# Side-chain replacements in a nanobody against a Rhododendron pentatricopeptide repeat protein

Target, a pentatricopeptide repeat-containing protein from Rhododendron: MYAKCGEIADSRKVFDGMRKRNIVTWTCIIAGYAWNGLGEEAISTFMVMKRCNIYANDLTMVSIIKACGLVGDLRLLRKFMRN

Starting nanobody binder, numbered sequentially along the chain: QVQLVESGGGLVQAGDSLRLSCAASGRTDELQAVAWFRQAPGKEREFVAAINLLVDRPYYADSVRGRFTISKDNAKNTVNLRMNSLKSEDTAIYYCAAATEFSRDGLGRLDFYDYWGQGTQVTVSS

Backbone model:
């Protein structure tokens, strides 16, 4: 699930090239960002996912919890957990 | 559609301060990053500062770190650049840019930003 920094760039290329994206593909790339210390990118990608009307599952939210911790913004986490 | 309008440019003397504002209008709820770039005569447009709007975190080019401050004003829907200790080398047209995604590696790239303002001139005389 988690990619190293170089591997996250490769995973992002695959993600960008996909014709169809669903909860699994969004969750994988968000997890890759979060667990590689790229909290801001994880949050950014999560917001794009929501704009596409893809709803988070428990695995997505685990990664967002990690990302919020990385950026130190627990107010933002409280906002995301309401949904 | 997002429109960006810069203001606050002008002629100042070295050592002075100046405050630029970038007003955003339209569908601004999707913006995630705002940046300032500048272009001196005969040079390429270069990164100055950016702010991650989602987490309110600023980033600066080395040449301006400690002198410039980027911040957002949610009430006015503006992003401001306070420029202190101005030098003649800061003379340039300053451009506001905005993006609908955030990437730390993308902040310095022109093609990362989806929207651009028209620019405001800053001239620093000795």
């Amino acid at each position: 699930m988690y990619a190293k920094c170089g591997e996250i760039a490769d995973s992002r290329k695959v993600f960008d090239g996909m014709r169809k994206r669903n909860i699994v593909t969004w969750t994988c790339i968000i997890a890759g960002y979060a667990w590689n210390g790229l909290g801001e990118e994880a949050i950014s990608t999560f917001m794009v996912m929501k704009r596409c009307n893809i709803y988070a599952n428990d695995l997505t939210m685990v990664s967002i919890i990690k990302a919020c911790g990385l950026v130190g913004d627990l107010r933002l986490l409280r906002k995301f957990m309401r949904n | 559609q997002v429109q960006l309008v810069e203001s606050g440019g002008g002629l100042v003397q070295a050592g002075d301060s100046l405050r630029l504002s970038c007003a955003a209008s339209g569908r601004t709820d999707e913006l995630q990053a705002v940046a300032w770039f500048r272009q001196a005569p005969g040079k390429e447009r270069e990164f100055v500062a950016a702010i991650n709007l989602l987490v309110d975190r600023p980033y600066y080019a080395d040449s301006v770190r400690g002198r410039f401050t980027i911040s957002k004003d949610n009430a006015k829907n503006t992003v401001n650049l306070r420029m202190n200790s101005l030098k003649s080398e800061d003379t340039a047209i300053y451009y506001c840019a905005a993006a609908t995604e955030f990437s730390r590696d993308g902040l310095g790239r022109l093609d990362f930003y989806d929207y651009w303002g028209q620019g405001t001139q800053v001239t620093v005389s000795s």

All structures and binding outcomes here are computed predictions, with no measurements behind them.

## Candidate 1: E30D + T100V + D105R

E30D + T100V + D105R renders the binder neither more nor less potent at binding the target, as predicted. In CDR1, D30 adds a salt bridge to target R51, while V100 in CDR3 preserves a backbone hydrogen bond to the same arginine. Binder R105 only grazes target A9, and binder E101 leaves target V48. Gains and losses may cancel, and the starting design remains the running best.

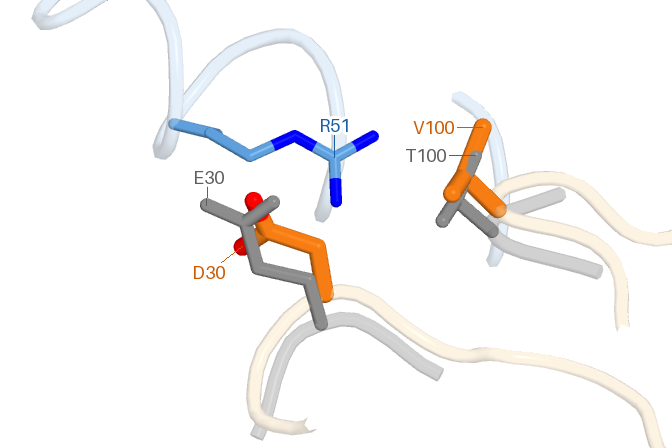
E30D and T100V beside target R51, with old side chains gray, new ones orange and target residues blue. The close-ups each come from a single predicted structure, whose polar contacts are dashed; only those that persist from model to model count as bonds in the text.

## Candidate 2: R57G + Y59F

In this binder, R57G + Y59F greatly reduces predicted binding. Glycine gives up a salt bridge to target E40 and a hydrogen bond to the backbone of target V71. Phenylalanine lacks the hydroxyl that bonded to E40. Binder L54 and V55 also lose packing, suggesting that these polar contacts help seat CDR2. Neither replacement is kept.

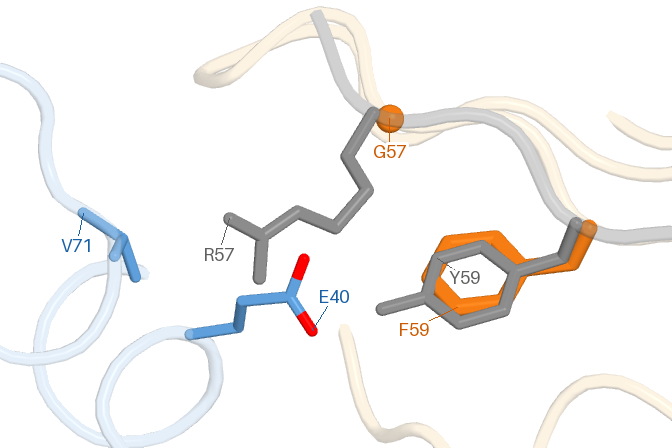
R57G and Y59F with target E40 and V71.

## Candidate 3: E30D + L54V + Y59R

For binding to the target, E30D + L54V + Y59R is predicted to be beneficial. R59 turns a hydrogen bond with target E40 into a salt bridge, and D30 again pairs with target R51. The smaller V54 keeps target M47 and trades I43 and S44 for L76. Binder R104, though unchanged, gains salt bridges to target E40 and E41. Better charge pairing is a plausible cause, but no replacement is isolated. This becomes the running best.

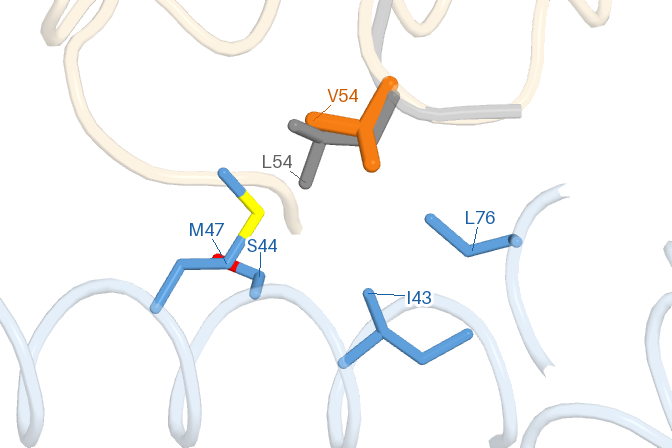
L54V with target I43, S44, M47 and L76.

## Candidate 4: D30S + R59K + F102W

With D30S + R59K + F102W introduced, the predicted affinity of the binder for the target falls. Neutral S30 cannot form the salt bridge to target R51, and K59, although positive, scarcely reaches target E40. The bulkier W102 in CDR3 still lies against E40 but loses target E41. Binder R57 and R104 also lose their salt bridges to E40, which probably outweighs new packing between R104 and target L38. Candidate 3 stands.

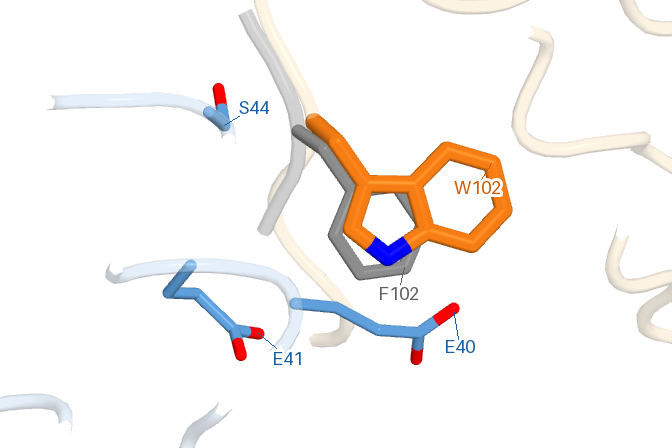
F102W with target E40, E41 and S44.

## Candidate 5: F102Y + R104N

F102Y + R104N renders the binder less potent in predicted binding. Y102, like tryptophan, keeps contact with target E40 but not E41. N104 retains the backbone hydrogen bond to E41 but has no charge to pair with either glutamate. Either loss could explain the decline, and the pair is dropped.

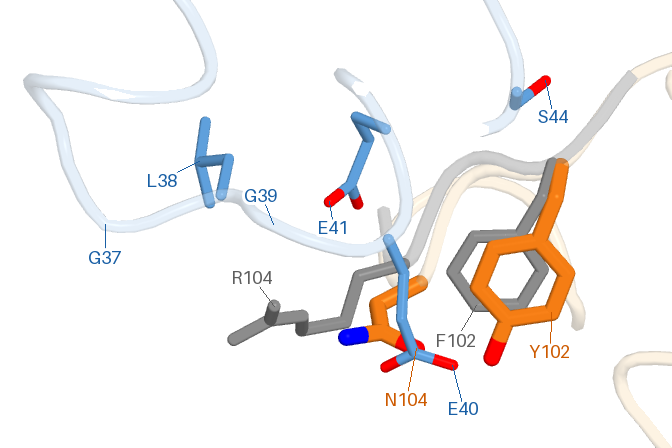
F102Y and R104N with target L38, E40, E41 and S44.

## Candidate 6: T100V + F102S

In this binder, T100V + F102S sharply reduces modelled binding. S102 keeps the backbone hydrogen bond to target S44 but loses the ring's packing against E40 and E41. V100 no longer bonds to target R51, and binder R104 loses its salt bridges despite new contacts between binder S103 and E41. Since V100 kept its bond in candidate 1, the missing ring is the likelier reason for the shift in CDR3. Neither is retained.

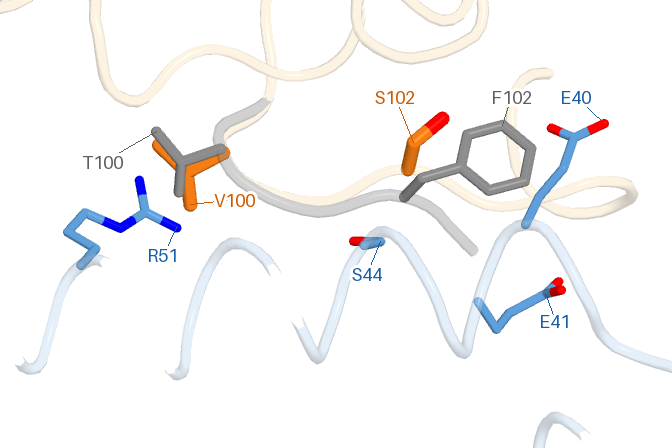
F102S and T100V with target E40, E41, S44 and R51.

## Candidate 7: N52G + F102I

For binding to the target, N52G + F102I is predicted to be very harmful. The complex cannot be modelled reliably, so only the former contacts offer clues. Glycine removes the CDR2 amide that bonded to target E40, and isoleucine puts a branched chain where a flat ring lay against E40 and E41. The running best is unchanged.

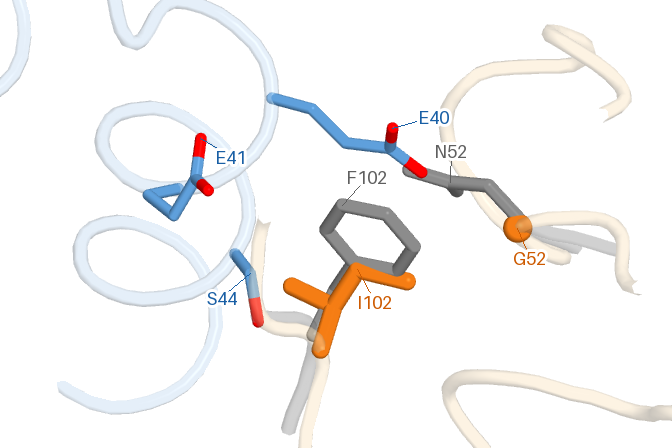
F102I and N52G with target E40, E41 and S44.

## Candidate 8: D30E + N52D + F102V

With D30E + N52D + F102V introduced, predicted affinity falls steeply, and the binder's placement becomes uncertain. E30 was tolerated in the starting design, so suspicion rests on the others. D52 would bring a negative charge next to target E40, and V102 offers far less packing surface than phenylalanine. The set is discarded.

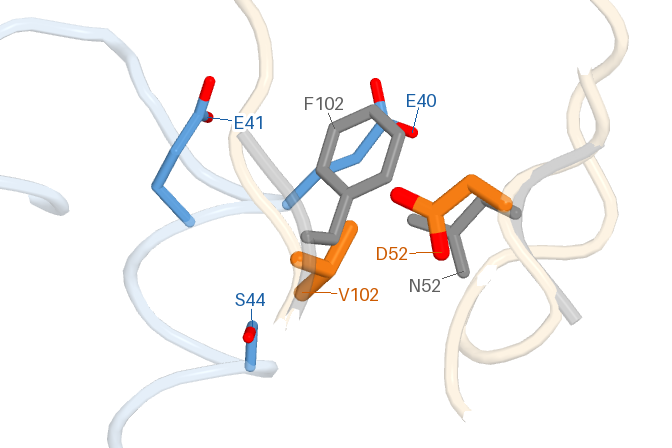
F102V and N52D, overlaid on the earlier design's pose, with target E40, E41 and S44.

## Candidate 9: D30W + E101N + F102L

D30W + E101N + F102L renders the binder far less potent in predicted binding. No dependable pose emerges. The replacements remove the acids that paired with target R51 and R12, along with the ring at binder position 102. Whether leucine alone could substitute for that ring remains open. Candidate 3 is still the running best.

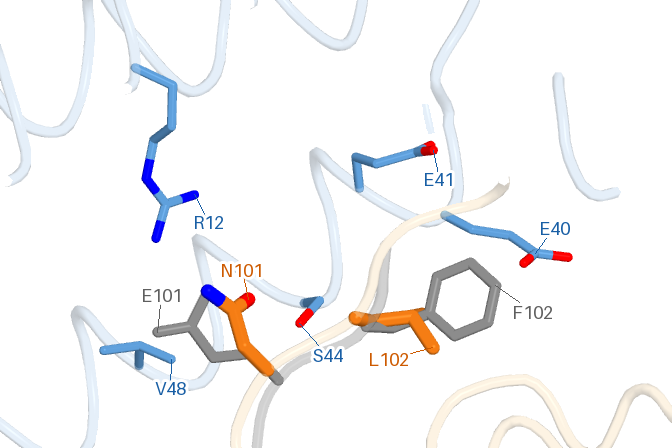
F102L and E101N with target R12, E40, E41, S44 and V48.

## Candidate 10: V54I + S103H

In this binder, V54I + S103H boosts predicted binding. I54 rests on target L76 and gives up M47. H103 lightly brushes target R12, Y33 and E41, where serine brushed only E41. Elsewhere, binder V55 gains packing against target V71 and binder R104 against L38 and E41, while binder E101 leaves V48. The new side chains' own contacts do not explain the gain, which may come from their neighbours settling more closely. This becomes the running best.

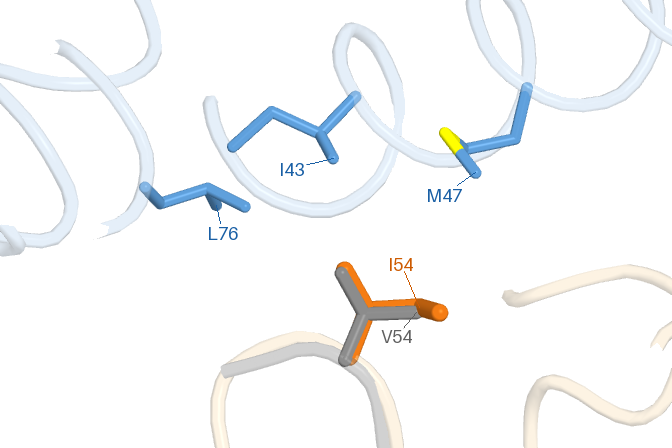
V54I with target I43, M47 and L76.

## Candidate 11: R57F + T100E + R104F

For binding to the target, R57F + T100E + R104F is predicted to be severely harmful. The model finds no trustworthy arrangement. Phenylalanines cannot reproduce the arginines' salt bridges to target E40 and E41, a likely cause. The effect of E100, at a position that bonded to target R51 through its backbone, cannot be separated. None is kept.

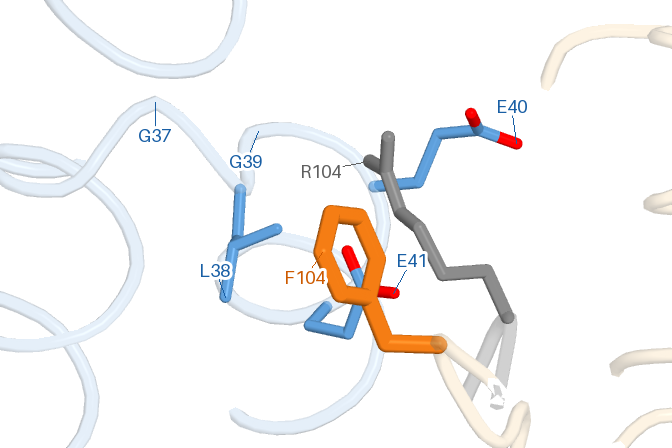
R104F, overlaid on the earlier design's pose, with target L38, E40 and E41.

## Candidate 12: F102N + H103K + R104Y

With F102N + H103K + R104Y introduced, computed affinity falls sharply, leaving the binding geometry unresolved. The CDR3 stretch facing target E40 and E41 loses its phenylalanine and its arginine. A positive charge at K103 and a ring at Y104 do not compensate, suggesting that the placement of each matters. Candidate 10 stands.

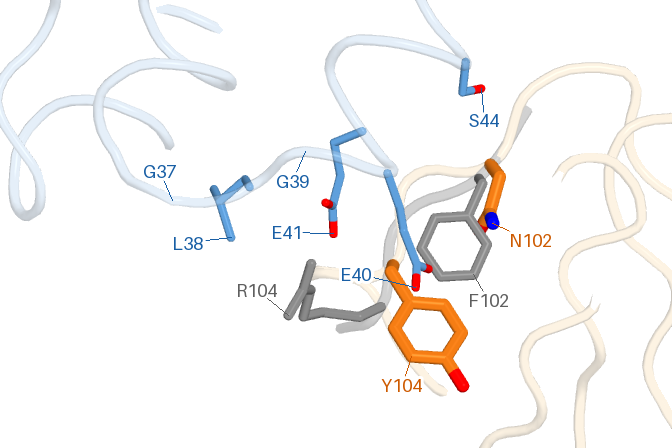
R104Y and F102N with target L38, E40, E41 and S44.

## Candidate 13: R59Y + T100G

R59Y + T100G renders the binder less potent in predicted binding. Restoring tyrosine returns the salt bridge with target E40 to a hydrogen bond. G100 keeps the backbone bond to target R51 but may loosen CDR3, as binder R104 loses packing against target L38 and E41. Binder R57 also loses packing against target V71. The result fits a preference for R59 without isolating it, and the pair is dropped.

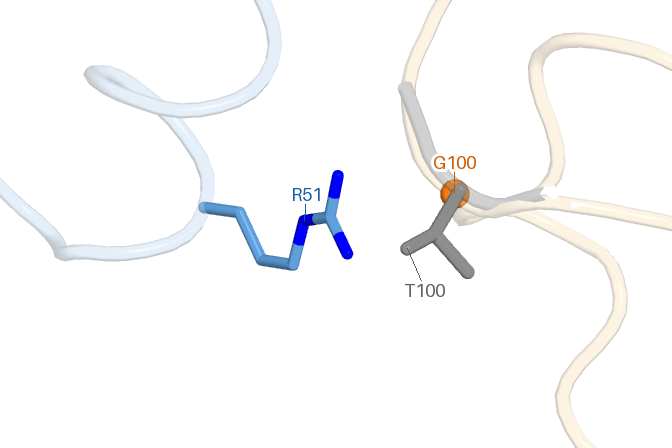
T100G beside target R51.

## Candidate 14: D30S + N52R + R104L

In this binder, D30S + N52R + R104L strongly reduces predicted binding. No credible pose remains. S30 and L104 lack the charges that paired with target R51 and with E40 and E41, respectively. R52 might suit E40 in charge, but it could crowd a site already served by binder R57 and R59. The running best is unchanged.

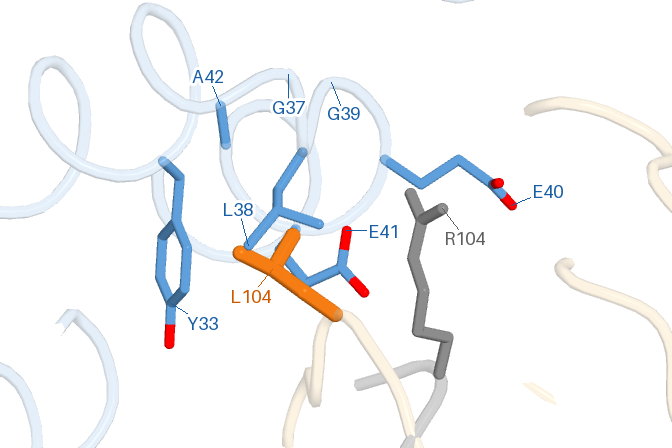
R104L, overlaid on the earlier design's pose, with target Y33, L38, E40 and E41.

## Candidate 15: V55L + R59Q + R104F

For binding to the target, V55L + R59Q + R104F is predicted to be highly harmful. The docking is too uncertain to assign contacts. Q59 and F104 withdraw positive charge from around target E40 and E41, and the longer L55 may fit poorly where valine met E40 and V71. None is carried forward.

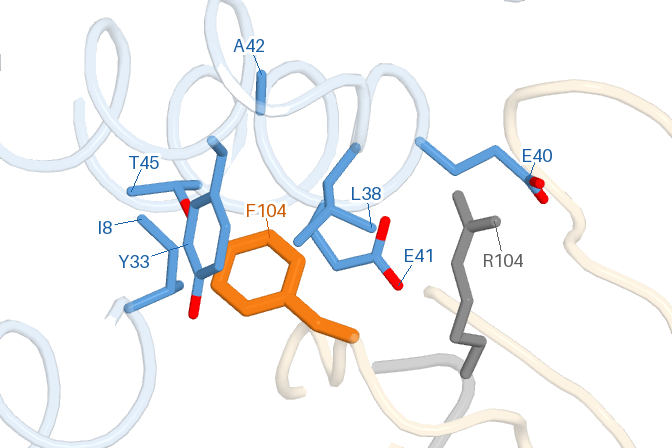
R104F, overlaid on the earlier design's pose, with target Y33, L38, E40 and E41.

## Candidate 16: N52P + F102S + R104Y

With N52P + F102S + R104Y introduced, predicted affinity falls markedly, and no convincing complex forms in the model. Every replaced residue contacted target E40, so the combined loss of hydrogen bonding, ring packing and charge probably undermines that site. Proline may also distort CDR2. The set is discarded.

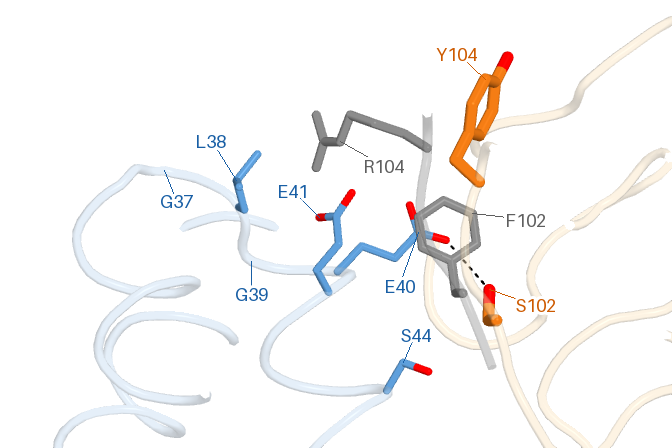
R104Y and F102S with target L38, E40, E41 and S44.

## Candidate 17: D30I + Q32I + V55T

D30I + Q32I + V55T renders the binder much less potent in predicted binding. Its position on the target is again uncertain. Isoleucine side chains can supply neither the salt bridge to target R51 nor the hydrogen bonds that Q32 made with target S44. T55 places a hydroxyl where valine met nonpolar target V71. Any of these could contribute, and none is kept.

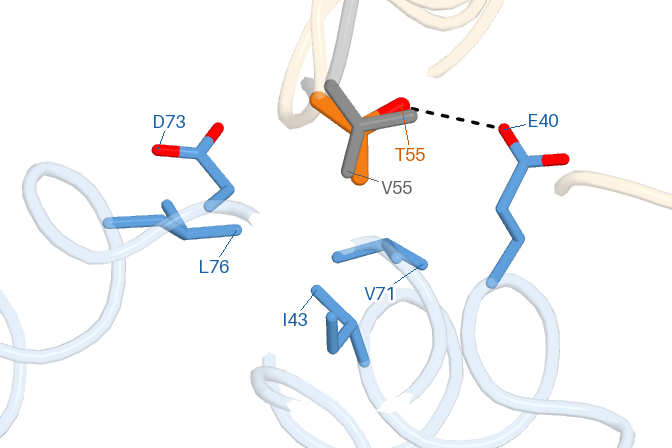
V55T with target E40, I43, V71, D73 and L76.

## What the target wants from a binder

Candidate 10 is the best design overall. It differs from the start by E30D + L54I + Y59R + S103H and has a confidently modelled interface.

Final sequence: QVQLVESGGGLVQAGDSLRLSCAASGRTDDLQAVAWFRQAPGKEREFVAAINLIVDRPRYADSVRGRFTISKDNAKNTVNLRMNSLKSEDTAIYYCAAATEFHRDGLGRLDFYDYWGQGTQVTVSS

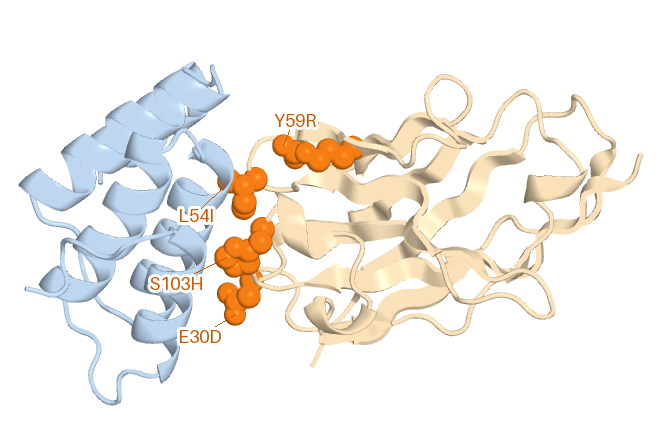
The final complex, with the target pale blue, the binder pale orange and side chains that differ from the start as orange spheres.

The predictions favor surrounding the target's helical E40 and E41 with arginines at binder positions 57, 59 and 104, a hydrogen-bonding asparagine at 52 and phenylalanine at 102. Around this centre, they favor binder D30 and E101 opposite target R51 and R12, Q32 opposite target S44, and nonpolar I54 and V55 against target L76 and V71. Binder H103 accompanies a predicted gain despite making little contact, and T100 bonds to target R51 through its backbone.

The predictions argue against stripping positive charge from the glutamate site, placing an acid beside it, or making CDR1's polar contacts hydrophobic. Every candidate that replaces binder N52, F102 or R104 fares worse, although at 102 the larger aromatic rings accompany milder losses than nonaromatic side chains do. Because replacements always come in groups, these preferences for individual positions remain inferences.